The starting design is a 78-residue helical minibinder set against cysteine dioxygenase from Moumouvirus.

Target sequence: MNTLDKLIDKLEKNFIKETDIINFIDIFREYNGDDWVSFVQFNGKYNKVLIKRTEYFELYLIFWNENQKSDIHDHPHQGCLMKILSGELQEQEYINLNGEIKPGHSNILKKDNIVYKSGNEILHQIFSPQKSVSMHLYSPPFYEYQKY

Starting binder sequence: MSREERRERARRAAREATRAFFRIEEIAEEKGYLNPDAPVKGKASREELLNARKKARREQDPEKWLALAEEVLRLLEQ

The two are predicted to dock like this:
């Protein structure tokens, strides 16, 4: 599957039947296109670019400059998929015990790796040691994540 | 209620809340709530509306999310 439009069409068709996006990992894996390049923004902050919002989900690209770090944050209840399209990211998980946050697993995420997160029990912080690009699927749409 | 019935209700609630949020964003923009430099054209204050909207956008439970979205619409439409 070599275009974002084909990916979006397939995601929409599958969301009619199912709301938990963990079941869409294989669809997210099938995207191997390069049309994300037309959205590139490396303008001094990490850039979150909305590609599509539907009544089921939001699809974003995030462009990470070297040495950028996200907040420690949660995710919407139907889930988040993150796929590395270029570069490398480091993920630090945090366990949230009723607002008390303790470090969890650490992961190195390379091109084509996919991560799933849901809700506010397992949080993460992303660090980009080099310019990187990730694609993000969030459901439901309009969710504003909580920083920790 | 069965587990499948609860999942179906949650799915419907999430879709309804999403549709409500498309309207919320349109009306809030039209009435100046989303531009801090514009005058607000609604009865609810900017603070009251934006706080209600923020609370709704952070809700994890789909049925609670729908209820909060409907409250934001009531504030916008009063």
């Amino acid at each position: 599957m070599n275009t974002l439009d084909k990916l979006i069409d397939k995601l929409e068709k599958n969301f009619i039947k199912e709301t938990d996006i963990i079941n869409f990992i294989d669809i997210f894996r099938e995207y191997n296109g390069d049309d994300w390049v037309s959205f590139v923004q490396f303008n001094g902050k990490y850039n979150k670019v909305l590609i599509k919002r539907t009544e089921y989900f939001e699809l974003y690209l995030i462009f990470w400059n070297e040495n950028q770090k996200s907040d420690i944050h949660d995710h919407p209840h139907q889930g988040c998929l993150m796929k590395i399209l270029s570069g490398e990211l480091q993920e630090q998980e945090y366990i949230n015990l009723n607002g008390e946050i303790k470090p969890g697993h650490s992961n190195i995420l390379k091109k084509d790796n996919i991560v799933y997160k849901s809700g506010n029990e397992i949080l993460h912080q992303i660090f980009s040691p080099q310019k990187s690009v990730s694609m993000h699927l969030y459901s439901p749409p309009f969710y504003e994540y909580q920083k920790y | 209620m069965s587990r499948e019935e609860r999942r179906e209700r949650a799915r419907r609630a999430a879709r309804e809340a999403t549709r409500a949020f498309f309207r919320i964003e349109e009306i809030a923009e039209e009435k100046g709530y989303l531009n801090p430099d514009a005058p607000v054209k609604g009865k609810a204050s900017r603070e009251e509306l934006l706080n209600a909207r923020k609370k709704a956008r952070r809700e994890q439970d789909p049925e609670k999310w729908l209820a909060l979205a409907e409250e934001v619409l009531r504030l916008l439409e009063q």

The binder's first helix lies across target E55 and F142. Its second helix meets target E144 and Q146, the following loop reaches target H75, H77 and Y143, and the third helix touches target P140. All structures and binding changes here come from computation, not experiment. Every mutation is in the binder, and each step is compared with the working design, the best one so far.

## Step 1: R15L

Q: R15, in the first helix, only grazes target E55 and Y56. What does R15L do?

A: It is predicted to be beneficial and enters the working design. Leucine packs against both residues, and binder R19 adds packing to its salt bridge with target E55. A compact nonpolar side chain probably fills this spot better than flexible arginine.

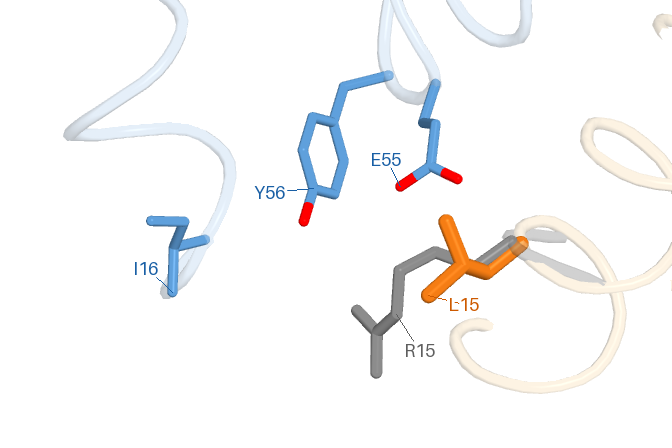
R15L beside target I16, E55 and Y56, with the old side chain gray, the new one orange and target residues blue. These views use one predicted model apiece and draw its polar contacts as dashes; only those that persist from model to model count as bonds in the text.

## Step 2: R7S and R57I

Q: R7 has no steady target contact. R57, in the second helix, hydrogen-bonds to the backbones of target F142 and E144, and packs and forms a salt bridge with E144. What follows from R7S with R57I?

A: The pair is predicted to be strongly deleterious, leaving no reliable binding pose. R57I is the likelier cause, since isoleucine's side chain cannot make polar contacts, but neither mutation is tested alone.

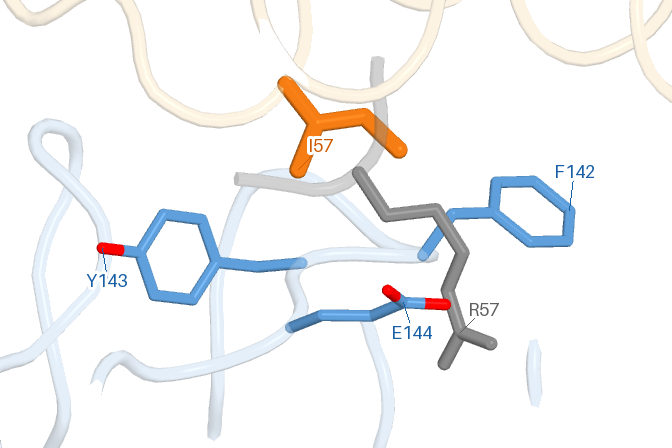
R57I with target F142, Y143 and E144.

## Step 3: R58D

Q: R58 packs on target E144, pairs with its charge and hydrogen-bonds to target Q146. How does R58D fare?

A: The prediction is strongly deleterious, and the binder cannot be placed with confidence. Aspartate is short and would probably repel E144.

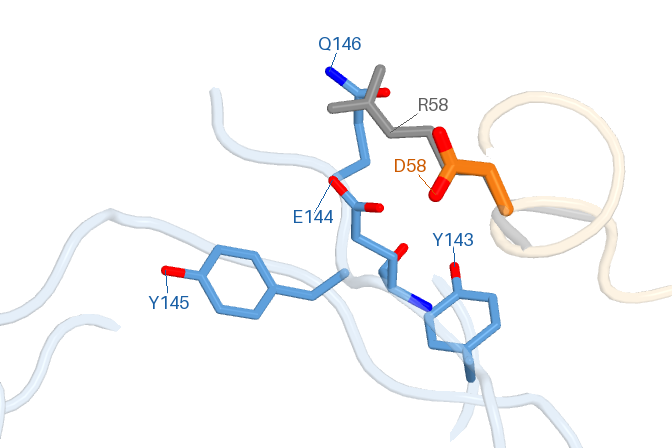
R58D, overlaid on the earlier design's pose, with target Y143 through Q146.

## Step 4: R74K

Q: R74, in the third helix, makes no lasting contact with the target. Does R74K matter?

A: It is predicted to be neutral and is not kept. Lysine also stays clear of the target, as expected for a like-charged swap outside the interface.

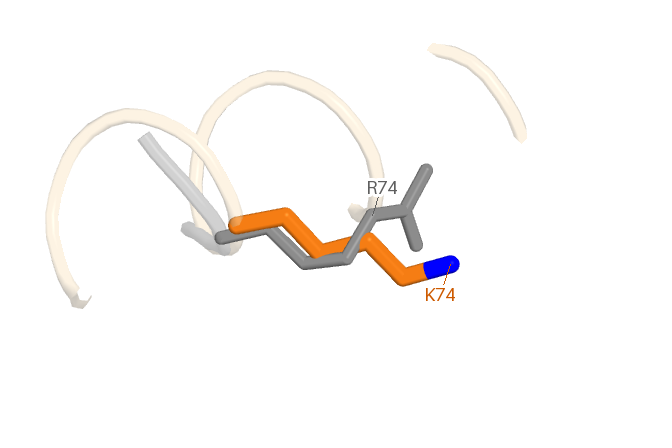
R74K, with no target residue near enough to draw.

## Step 5: L15F

Q: L15 packs against target E55 and Y56. What happens with L15F?

A: A strongly deleterious effect is predicted. Phenylalanine touches the same residues, but binder R19 loses its packing and salt bridge with target E55. The rigid ring may crowd that neighboring interaction.

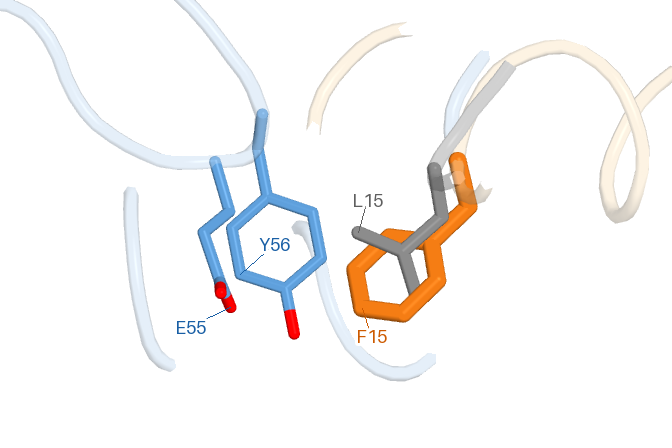
L15F with target E55 and Y56.

## Step 6: R7K and R58Q

Q: R7 makes no steady contact, while R58 engages target E144 and Q146. What comes of R7K with R58Q?

A: Together they are predicted to be beneficial, and both are carried forward. K7 stays off the target. Q58 packs on target E144 and Q146, hydrogen-bonds to the backbone of target Y145, and bonds to Q146 through its own backbone. Binder K54 takes over the salt bridge to E144, and binder Q60 packs on target G119. The contacts point toward glutamine, though the two mutations are not separated.

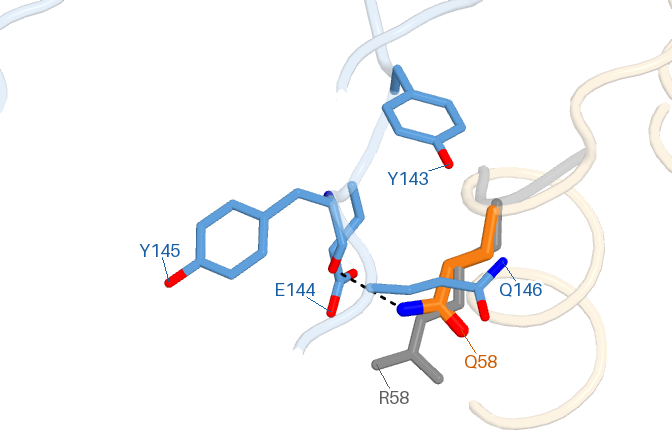
R58Q with target Y143 through Q146.

## Step 7: Q58M

Q: Q58 packs on target E144 and Q146 and hydrogen-bonds with Y145 and Q146. What is the effect of Q58M?

A: Methionine is predicted to be strongly deleterious. It keeps the packing, but the hydrogen bonds go, as does binder K54's salt bridge. This position seems to need a polar tip as well as length.

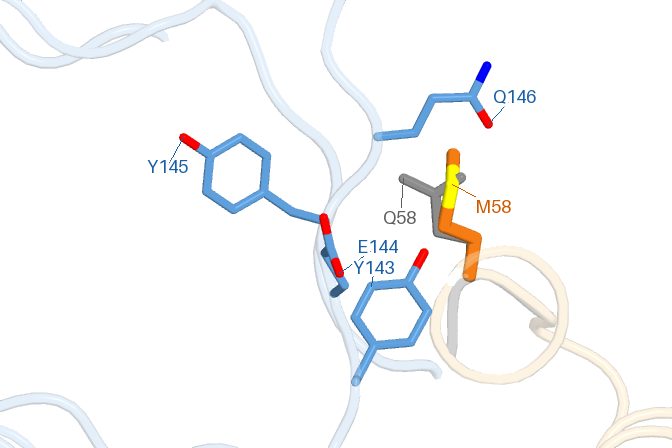
Q58M with target Y143 through Q146.

## Step 8: T18G

Q: T18, in the first helix, nestles against target E55, P141 and F142. What does T18G do?

A: The predicted effect is strongly deleterious. Glycine hardly reaches these residues, binder L15 shifts from target E55 to Y56, and binder K54 loses its salt bridge. Removing the side chain probably leaves a gap and may loosen the helix.

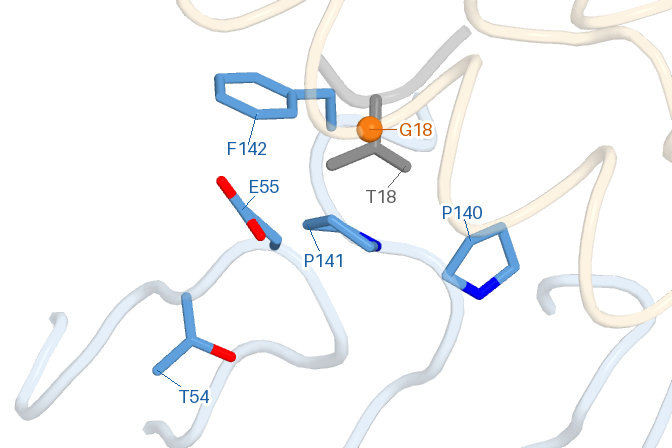
T18G with target T54, E55, P140, P141 and F142.

## Step 9: R57N

Q: R57 bonds to the backbones of target F142 and E144 and pairs with E144's charge. How does R57N compare?

A: It is predicted to be strongly deleterious. Asparagine keeps the backbone bonds and packs on both residues, but forms no salt bridge. Binder K54 also leaves target E144, and binder Q60 leaves target G119. Hydrogen bonding seems insufficient without arginine's reach and charge.

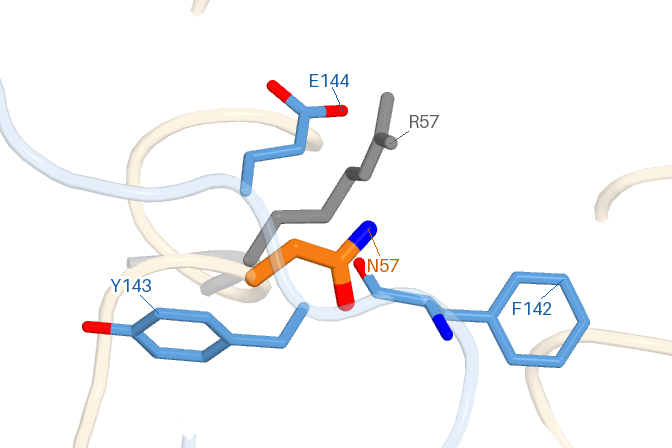
R57N with target F142, Y143 and E144.

## Step 10: R11E

Q: R11, in the first helix, rests on target T19. What does the charge reversal R11E bring?

A: The prediction is neutral, so R11 stays. Glutamate keeps the packing and adds a hydrogen bond to T19. Charge apparently matters little here, and an extra bond need not mean a gain.

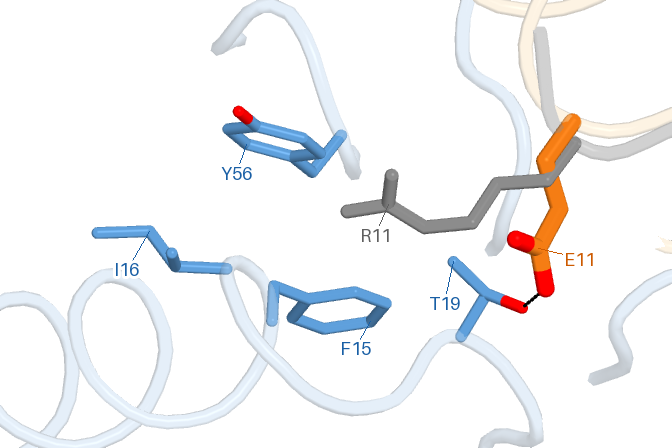
R11E with target F15, I16, T19 and Y56.

## Step 11: F21D and Q60K

Q: F21, in the first helix, packs on target F142. Q60, in the loop, hydrogen-bonds with target D74, H75, H77 and Y143 and packs on G119 and Y143. What happens with F21D and Q60K?

A: This combination is predicted to be strongly deleterious, with no trustworthy pose. Aspartate puts charge against an aromatic ring, and lysine cannot both donate and accept hydrogen bonds as glutamine's amide does. Either could be responsible.

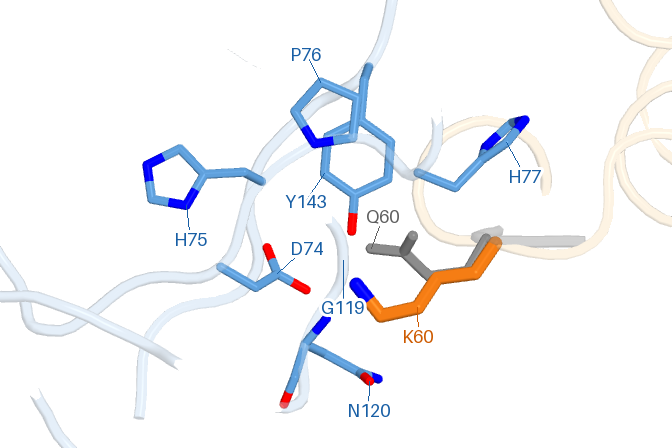
Q60K, overlaid on the earlier design's pose, with target D74 through H77, G119 and Y143.

## Step 12: F21I

Q: F21 lies against target F142. What does F21I do by itself?

A: It is predicted to be strongly deleterious, and no dependable pose emerges. Isoleucine is nonpolar too, so the broad, flat shape of phenylalanine probably matters.

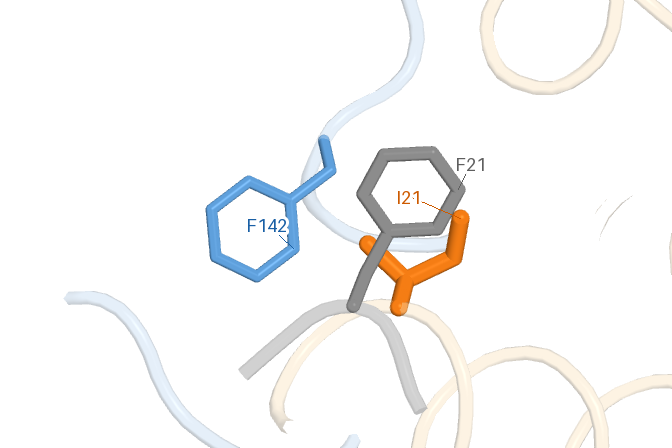
F21I with target F142.

## Step 13: R57K

Q: R57 forms a salt bridge with target E144 and a hydrogen bond to the backbone of target F142. How does R57K fare?

A: Lysine is predicted to be deleterious, though less so than asparagine. It keeps the packing and backbone bond with E144 but loses the F142 bond, and neither it nor binder K54 forms a salt bridge. Length and charge may partly compensate, yet arginine's branched tip seems needed to engage both residues.

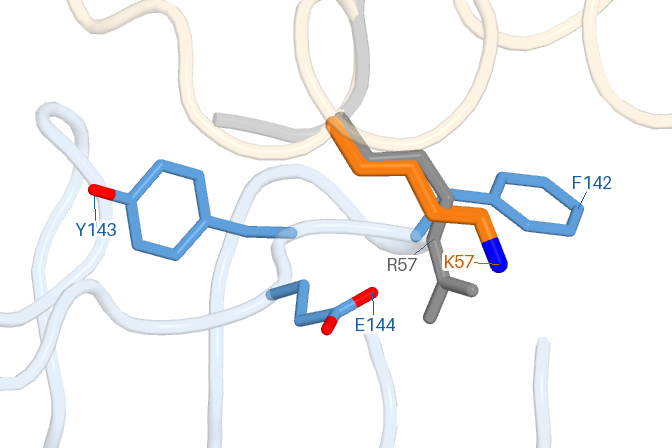
R57K with target F142, Y143 and E144.

## Step 14: R57F

Q: R57 spans target F142 and E144 through polar contacts and packing. What about R57F?

A: A strongly deleterious result is predicted, with the binder's placement uncertain. The ring supplies bulk but neither charge nor hydrogen-bond donors, which this site appears to need.

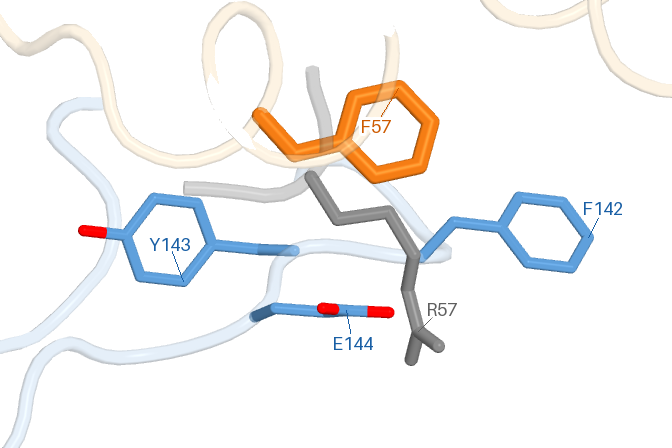
R57F with target F142, Y143 and E144.

## Step 15: R19K and E59L

Q: R19 packs and forms a salt bridge with target E55, while loop residue E59 just brushes target Y143. What follows from R19K with E59L?

A: The two are predicted to be strongly deleterious, yielding no credible pose. Lysine may pair less well with E55, or leucine may disturb the binder's loop; their effects cannot be told apart.

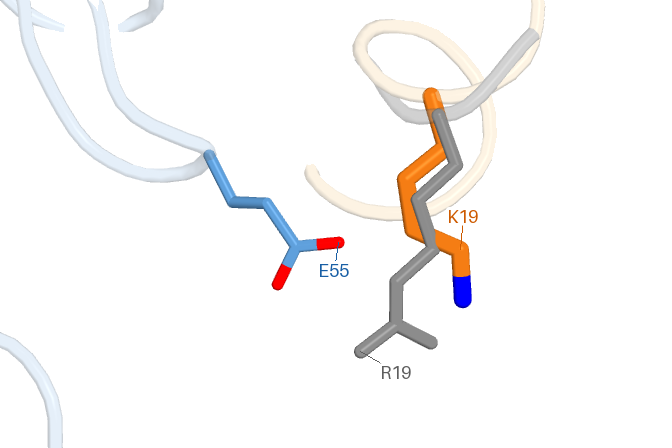
R19K, overlaid on the earlier design's pose, with target E55.

## Step 16: R57K and Q58N

Q: R57 and Q58 together contact target F142, E144, Y145 and Q146. What do R57K and Q58N do?

A: They are predicted to be strongly deleterious. K57 behaves as in step 13, N58 only hydrogen-bonds to the backbone of target E144, and binder K54 loses contact. The drop exceeds that for R57K alone, suggesting asparagine is too short to reach Y145 and Q146.

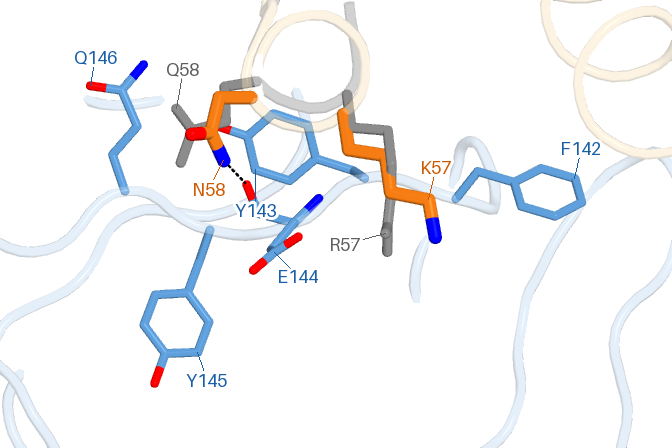
Q58N and R57K with target F142 through Q146.

## Step 17: E25D and K54R

Q: E25, in the first helix, packs on target F142. K54, in the second, packs and pairs with target E144. What is the result of E25D with K54R?

A: Although both charges are preserved, the prediction is strongly deleterious. Each new residue scarcely meets its partner, and binder R57 loses its salt bridge to E144. Side-chain length and shape probably matter, but neither mutation is isolated.

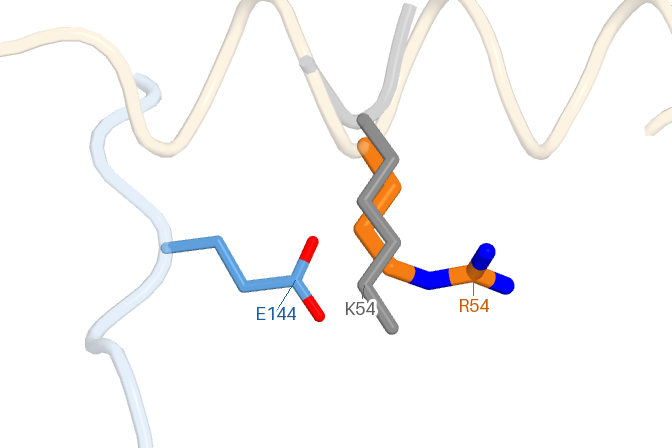
K54R with target E144.

## Step 18: F21L

Q: F21 meets the ring of target F142. How does F21L do?

A: Leucine is predicted to be strongly deleterious. It still packs on F142, but binder L15 moves from target E55 to Y56, binder K54 loses its salt bridge, and binder R57 stops packing on target E144. The full ring may be needed to seat the binder.

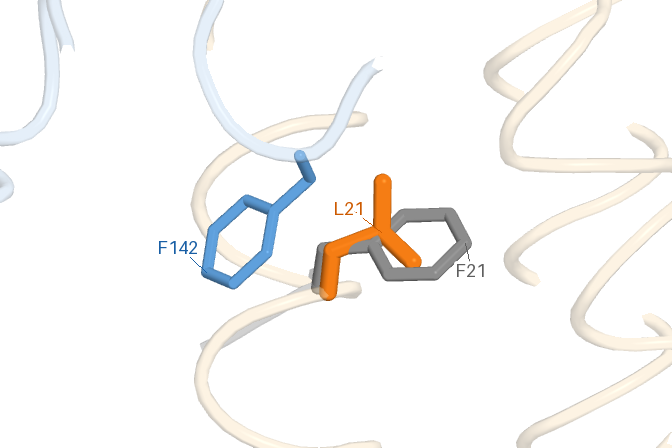
F21L with target F142.

## Step 19: W65R

Q: W65, in the third helix, packs on target P140. What does W65R do?

A: It is predicted to be beneficial and is kept. Arginine hydrogen-bonds to the backbone of target P141, binder R57 gains packing on target F142, and binder Q60 on target P76. K54's salt bridge, R57's packing on target E144 and Q60's own backbone bond to target H77 are lost. A long donor reaching a backbone carbonyl may outweigh those losses.

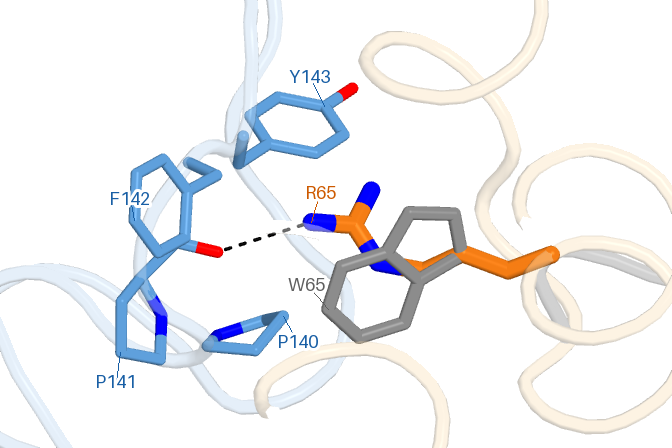
W65R with target P140 through Y143.

## What the target favors

The best design carries R7K, R15L, R58Q and W65R. Its predicted binding is far better than the start's, and its interface is modelled with confidence.

Final binder sequence: MSREERKERARRAALEATRAFFRIEEIAEEKGYLNPDAPVKGKASREELLNARKKARQEQDPEKRLALAEEVLRLLEQ

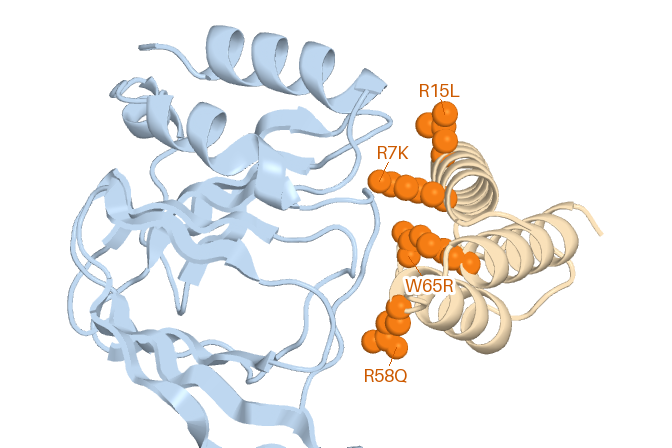
The final complex, with the target pale blue, the binder pale orange and side chains changed from the start as orange spheres.

Around target E55 and F142, the predictions favor close packing from the first helix: leucine at binder position 15, threonine at 18 and phenylalanine at 21. They disfavor phenylalanine at 15, glycine at 18, and leucine or isoleucine at 21. Binder F22 also packs here but is never varied.

Along target P141 to Q146, they favor long polar side chains that hydrogen-bond to the backbone: arginine at binder positions 57 and 65, and glutamine at 58. Every replacement tried at 57 fares worse, and short, acidic or nonpolar residues are best avoided at 58. Binder R19, E25, K54 and Q60 look worth keeping, though they change only in paired mutations, and K54's salt bridge appears dispensable. Binder positions 11 and 74 tolerate the swaps tried. At the core of the interface, the predictions favor a precise fit, and preserving charge or hydrophobicity alone is not enough.